Our target is an Smr/MutS family protein from an unclassified Acidocella, and the sequence may cover just one of its domains.

Target sequence: ALEGAPAGLDKATWAKFRTQKIRAEARLDLHGHTATHAHAEVRRFLEAAHDLHMRCVEIITGQGEVIARELPHWLNAPGLRPLILAISHPHARNRGAVRVLLRRIRA

The site combines an exposed strand, Ala26 to Asp29, with a helix face carrying Glu41, Arg44, Phe45, Ala48 and Leu52. Nearby loops contribute Arg23, Glu25, His33 and Met54.

We start from this 81-residue minibinder: GNEDEEVWATVRIDEDGRPSPAYRADADPEVKDLLFELFEAKDKRKILELVRKMPNYKIEVEEKESGGEKYIIIRIRRKRQ

The predicted pose of the binder on its target:
Amino acid sequence: ALEGAPAGLDKATWAKFRTQKIRAEARLDLHGHTATHAHAEVRRFLEAAHDLHMRCVEIITGQGEVIARELPHWLNAPGLRPLILAISHPHARNRGAVRVLLRRIRA
Amino acid sequence: GNEDEEVWATVRIDEDGRPSPAYRADADPEVKDLLFELFEAKDKRKILELVRKMPNYKIEVEEKESGGEKYIIIRIRRKRQ
Repeated sequence: ALEGAPAGLDKATWAKFRTQKIRAEARLDLHGHTATHAHAEVRRFLEAAHDLHMRCVEIITGQGEVIARELPHWLNAPGLRPLILAISHPHARNRGAVRVLLRRIRA
Repeated sequence: GNEDEEVWATVRIDEDGRPSPAYRADADPEVKDLLFELFEAKDKRKILELVRKMPNYKIEVEEKESGGEKYIIIRIRRKRQ
């Protein structure tokens, strides 16, 4: 699962990511959508961000919603997990947003 | 104007010219397609040129300064019928 410190990520980078010192380069807002539509939009968003060499992005899901519960599972799936280095919630008690640190594209 | 009530997307352009878009998943496909084109833009002039190609949307451009950093915010709103 992607919900912990990633293997191979140095300690300083992980600390900066967890404390939001790495700026999100793009944001996707999923408020008010069905889970099926949101899943497709998350995939499109992350694939595009990765192809464009973005380092960090944010996905806004809202609180207590089906999408917020399902998003970590979508990110762990084989189609998206290879793009992702780490994830983090900005607020431990408010799960309405998820930060995603993306893997670099290899030459 | 008071006819635009909903922001579909914003783009922040840093001093280096790098765009940082934010968008709603339910924004029109045309808006999302434009934002993906903007991901590749490296020059604020090119970004503004691309945004002008959206005649069905109200475009607001604001220059801001915060914490010693200057940046541009572009807001894309859809007119409601």

Its second strand runs alongside the target's strand, and its first helix lies against the target's helix. Every structure and binding verdict here comes from computation, with nothing measured. In each round we compare a variant with the best design so far, the reference.

## Round 1: positions 22 and 33

We change the binder's alanine 22 to phenylalanine and aspartate 33 to tryptophan, and the predicted effect is strongly negative. Ala22 only grazed the target's Arg27, while Asp33 formed a salt bridge with its Arg44. The variant cannot be placed reliably, so we cannot tell whether added bulk or lost charge is responsible.

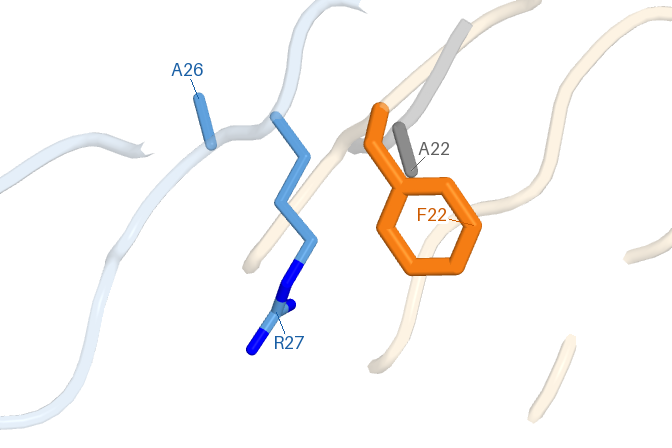
Alanine 22 to phenylalanine, overlaid on the earlier pose near the target's Ala26 and Arg27, with the old side chain gray, the new one orange and target residues blue. Throughout, dashed lines are the polar contacts of just the one model drawn; some don't hold up in repeat predictions, and the text doesn't count them.

## Round 2: position 26

Replacing aspartate 26 with serine is predicted to strengthen binding. This binder loop residue touched the target's His33 and hydrogen-bonded to it through its backbone, whereas serine makes no consistent contact. Elsewhere, the binder's Phe36 trades the target's Arg44 for Leu52 and Met54, and Phe39 reaches the target's Glu25. The benefit may therefore come from a better-seated helix. Ser26 joins the reference.

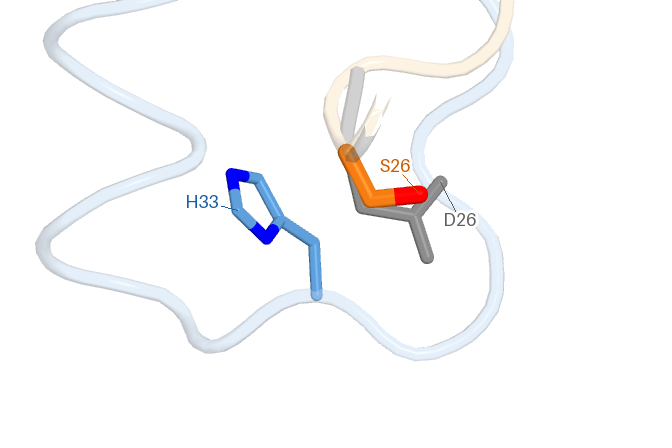
Aspartate 26 to serine, with the target's His33.

## Round 3: position 23

Next comes tyrosine 23 to asparagine, which is predicted to weaken binding greatly. Tyr23, in the binder's second strand, paired its backbone with the target's Arg27 and Asp29 and rested its ring on Leu28 and Phe45. With asparagine, no dependable arrangement emerges. A small polar side chain probably cannot cover that hydrophobic patch.

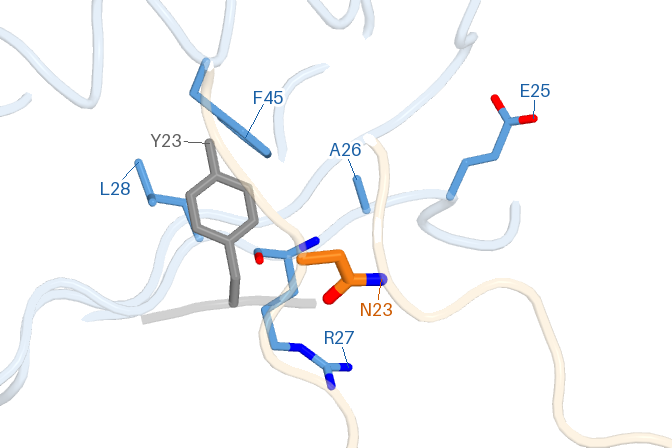
Tyrosine 23 to asparagine, with target residues including Leu28 and Phe45.

## Round 4: positions 20 and 22

For serine 20 to threonine with alanine 22 to threonine, the predicted effect is positive. Ser20 merely skimmed the target's Arg23, Ala24 and Glu25, but Thr20 settles against Glu25. Position 22 touches the target's Arg27 before and after. Branched threonine favors strands and may steady this one, though we cannot divide the credit. Both replacements are carried forward.

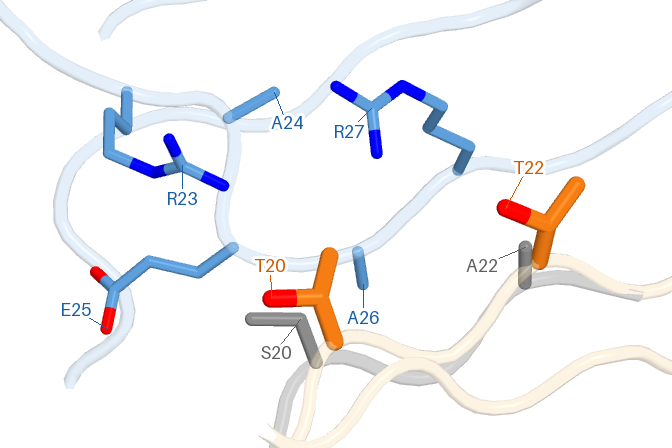
Serine 20 and alanine 22 to threonine, beside the target's Arg23 through Arg27.

## Round 5: positions 21 and 39

Changing proline 21 to glutamate and phenylalanine 39 to leucine has a strongly negative predicted effect. The binder's Pro21 sat against the target's Ala26, with a backbone hydrogen bond to Arg27. Its helix residue Phe39 touched the target's Glu25, Leu52 and Met54. The variant's placement is uncertain, and this round alone cannot separate the new charge from the missing ring.

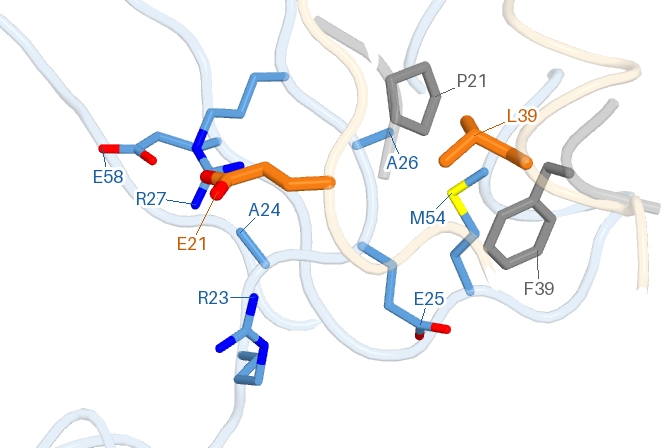
Proline 21 to glutamate and phenylalanine 39 to leucine, overlaid on the earlier pose near target residues including Glu25, Ala26 and Met54.

## Round 6: positions 21 and 39

Now take proline 21 to isoleucine, again with phenylalanine 39 to leucine. The predicted effect is neutral. Ile21 retains proline's contacts and adds a backbone hydrogen bond to the target's Glu25, using the amide hydrogen that proline lacks. Leu39 keeps only the target's Met54, so gain and loss may cancel. Since the previous variant also had Leu39, its failure points to Glu21. The reference stays.

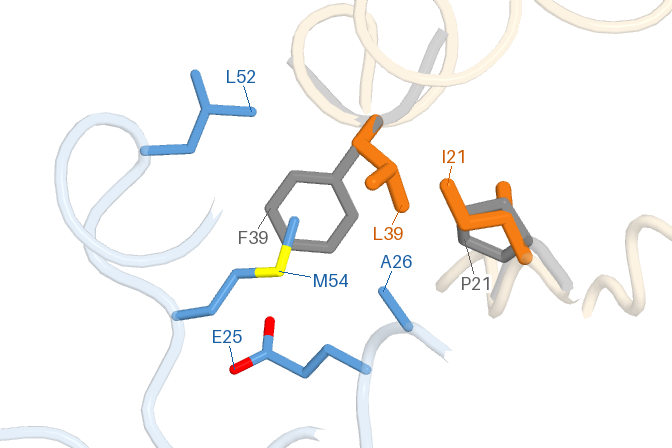
Proline 21 to isoleucine and phenylalanine 39 to leucine, with the target's Glu25, Ala26, Leu52 and Met54.

## Round 7: positions 21 and 29

Pairing proline 21 to isoleucine with proline 29 to aspartate is predicted to strengthen binding. Ile21 again extends the strand pairing to the target's Glu25. In the binder's helix, Pro29 had no lasting contact, but aspartate forms a salt bridge with the target's Arg44. The binder's Lys32 and Asp33 also engage that arginine, and its Pro19 backbone bonds to the target's Arg23. Either replacement could drive the gain, and both enter the reference.

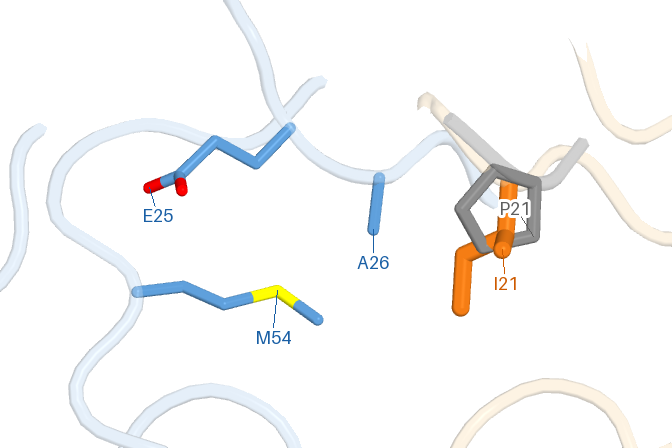
Proline 21 to isoleucine, with the target's Glu25, Ala26 and Met54.

## Round 8: position 12

Arginine 12 to glutamate leaves predicted binding essentially unchanged. Neither side chain, here on the binder's first strand, makes a steady contact with the target, which plausibly explains why reversing the charge does so little. We keep Arg12.

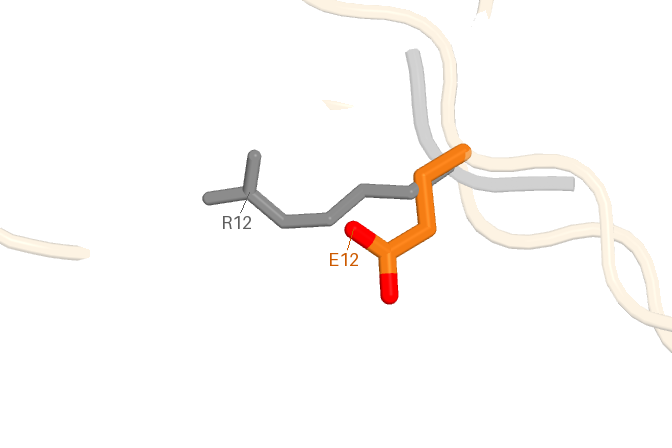
Arginine 12 to glutamate, with no target residue near enough to draw.

## Round 9: position 36

With phenylalanine 36 to tyrosine, the predicted effect is negligible. From the binder's helix, Phe36 touched the target's Phe45, Ala48, Leu52 and Met54. Tyrosine holds on to Ala48 and Leu52 only. Apparently the ring still covers enough of this hydrophobic surface, and the hydroxyl brings no advantage. Phe36 remains.

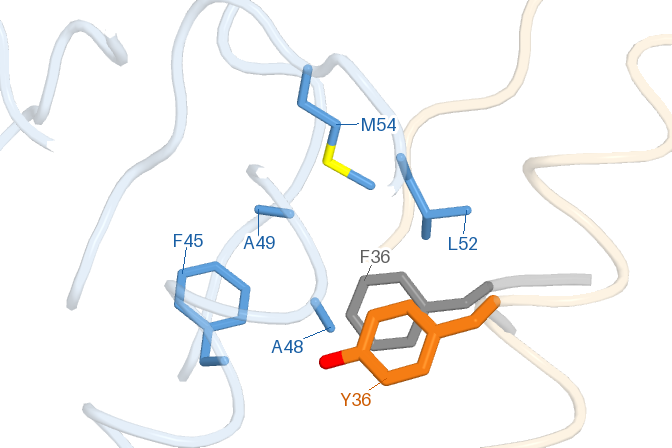
Phenylalanine 36 to tyrosine, with the target's Phe45, Ala48, Ala49, Leu52 and Met54.

## Round 10: positions 19 and 40

Proline 19 to serine plus glutamate 40 to tyrosine is predicted to weaken binding. The binder's Pro19 made a backbone hydrogen bond to the target's Arg23, while serine only brushes Arg23 and Glu25. Position 40 touches the target's Leu52 either way. Losing proline's rigidity may loosen this end of the strand, but the tyrosine could also contribute.

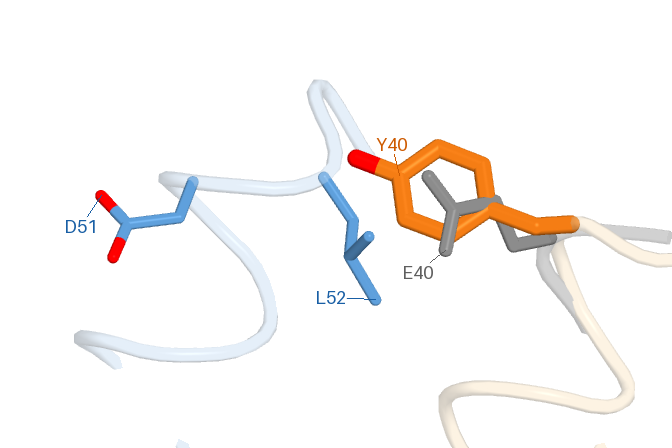
Glutamate 40 to tyrosine, with the target's Asp51 and Leu52.

## Round 11: positions 36 and 40

We combine phenylalanine 36 to tyrosine with glutamate 40 to leucine, and the predicted effect is neutral. Tyr36 loses the target's Phe45 but keeps Ala48, Leu52 and Met54. Leu40 touches Leu52, as glutamate did. Contacts from the binder's Asp29, Lys32 and Asp33 to the target's Arg44 thin out, including the Asp33 salt bridge. Added hydrophobicity gives no net benefit, and the reference stands.

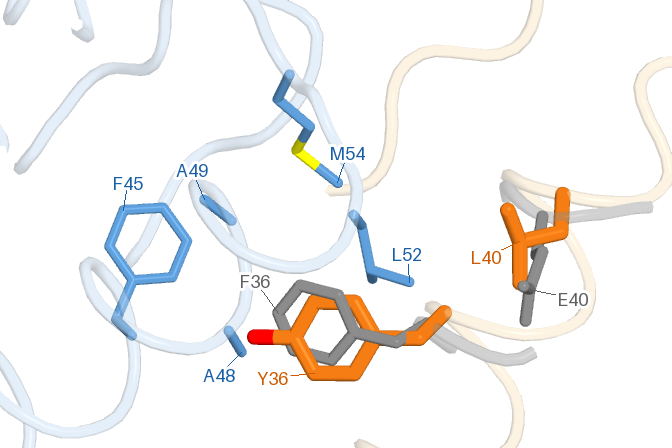
Phenylalanine 36 to tyrosine and glutamate 40 to leucine, with target residues including Phe45, Leu52 and Met54.

## Round 12: position 23

The predicted effect of tyrosine 23 to valine is negative. Valine preserves the backbone pairing and the contact with the target's Leu28, but falls short of Phe45. The binder's Asp29 also ends up near the target's like-charged Glu41. Taken with asparagine, this suggests that a hydrophobic side chain can hold the pose, while tyrosine's reach adds something more.

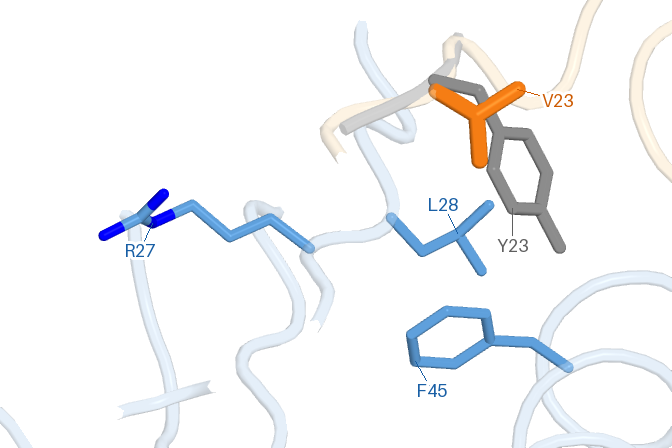
Tyrosine 23 to valine, with the target's Arg27, Leu28 and Phe45.

## Round 13: positions 22 and 23

Threonine 22 to aspartate with tyrosine 23 to tryptophan is predicted to weaken binding sharply. Yet the local contacts look attractive. Asp22 turns a simple contact with the target's Arg27 into a salt bridge, and Trp23 adds Ala48 to tyrosine's partners. However, the binder's helix loses Asp29's close fit against the target's Arg44, the Asp33 salt bridge, and Phe36's contact with the target's Met54. The larger ring may push the helix away, or aspartate may destabilize the strand.

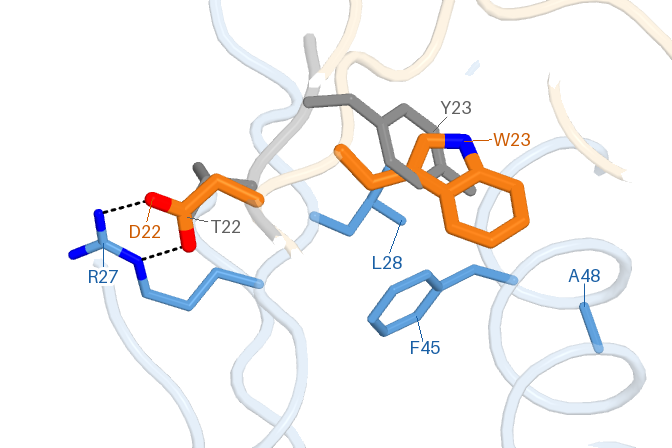
Threonine 22 to aspartate and tyrosine 23 to tryptophan, with the target's Arg27, Leu28, Phe45 and Ala48.

## Round 14: positions 20 and 21

For threonine 20 to alanine and isoleucine 21 to glutamate, the predicted effect is strongly negative. Thr20 had hydrogen-bonded to the target's Arg23 and touched Glu25, while Ile21 lay against Ala26. No trustworthy pose remains. Alanine may share the blame, but this echoes round 5, suggesting that a negative charge is poorly tolerated in the largely nonpolar space around position 21.

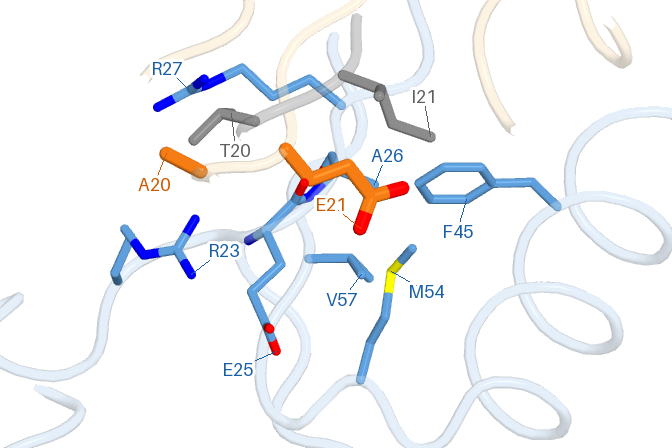
Threonine 20 to alanine and isoleucine 21 to glutamate, overlaid on the earlier pose near target residues including Glu25, Ala26, Phe45 and Met54.

## Round 15: positions 18 and 26

Changing arginine 18 to alanine and serine 26 to asparagine makes little predicted difference. Alanine removes a possible repulsion from the target's Arg23, but also the contact with it. Ser26 by now bonds to the target's His33 through its backbone, and asparagine keeps that bond while nestling closer. The binder's Asp29 fits less snugly against the target's Arg44. These small shifts may balance, and we adopt neither replacement.

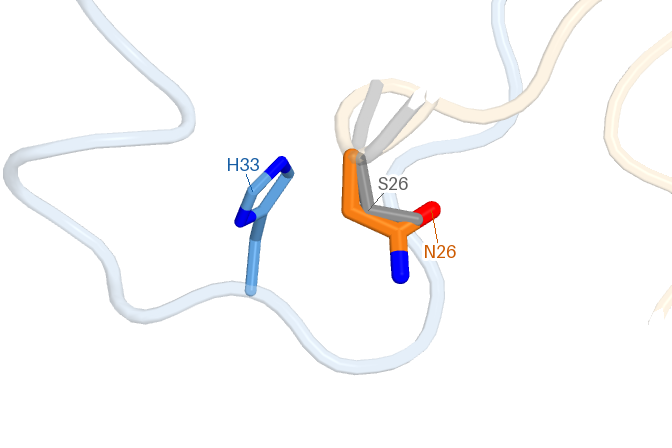
Serine 26 to asparagine, with the target's His33.

## Round 16: positions 29 and 40

Aspartate 29 to lysine with glutamate 40 to aspartate has a neutral predicted effect. Lys29 gives up the salt bridge to the target's Arg44, and the binder's Lys32 no longer rests against that arginine. Asp40 still touches the target's Leu52. So the bridge from position 29 looks dispensable, perhaps because the binder's Asp33 still supplies one. The reference is unchanged.

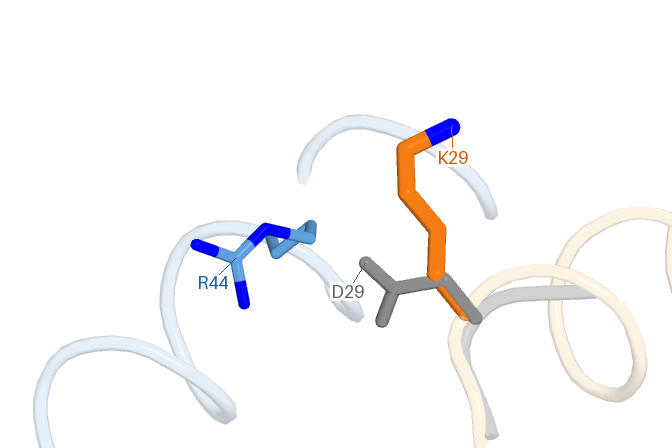
Aspartate 29 to lysine, with the target's Arg44.

## What this target wants

The best design is the reference from round 7, carrying Thr20, Ile21, Thr22, Ser26 and Asp29. It is predicted to bind much more strongly than the start, with a confidently modelled interface.

Final sequence: GNEDEEVWATVRIDEDGRPTITYRASADDEVKDLLFELFEAKDKRKILELVRKMPNYKIEVEEKESGGEKYIIIRIRRKRQ

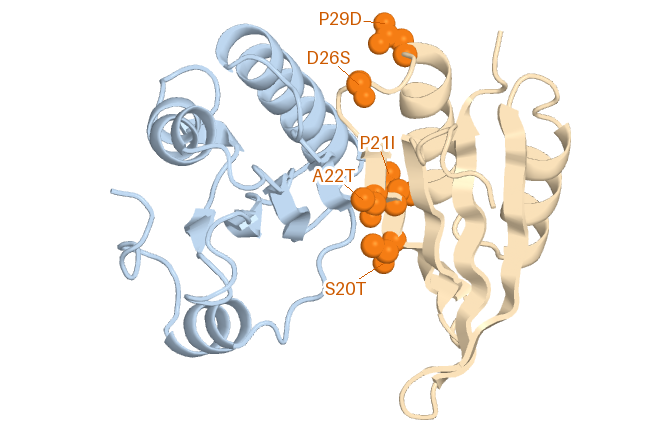
The whole final complex, with the target pale blue, the binder pale orange and side chains that differ from the start as orange spheres.

The predictions favor a binder strand whose backbone, through positions 21, 23 and 25, pairs with the target's Glu25, Arg27 and Asp29. On that strand they favor hydrophobic isoleucine at 21 and tyrosine at 23, which spans the target's Leu28 and Phe45. Threonines at 20 and 22 and proline at 19 are worth keeping, although none was tested alone. In the following loop, serine at 26 fares better than aspartate.

On the binder's helix, the favored design sets aromatic rings at 36 and 39 against the hydrophobic surface around the target's Met54, with tyrosine acceptable at 36. Lys32 meets the target's Glu41, and aspartates meet its Arg44, though individual bridges to that arginine appear expendable. Binder position 40 tolerates several side chains, and the charge at 12 seems unimportant.

The predictions argue against glutamate at binder position 21, smaller side chains at 23, and the pairings of Asp22 with Trp23 and Phe22 with Trp33. Above all, they favor side chains that let the strand and helix sit against the target together.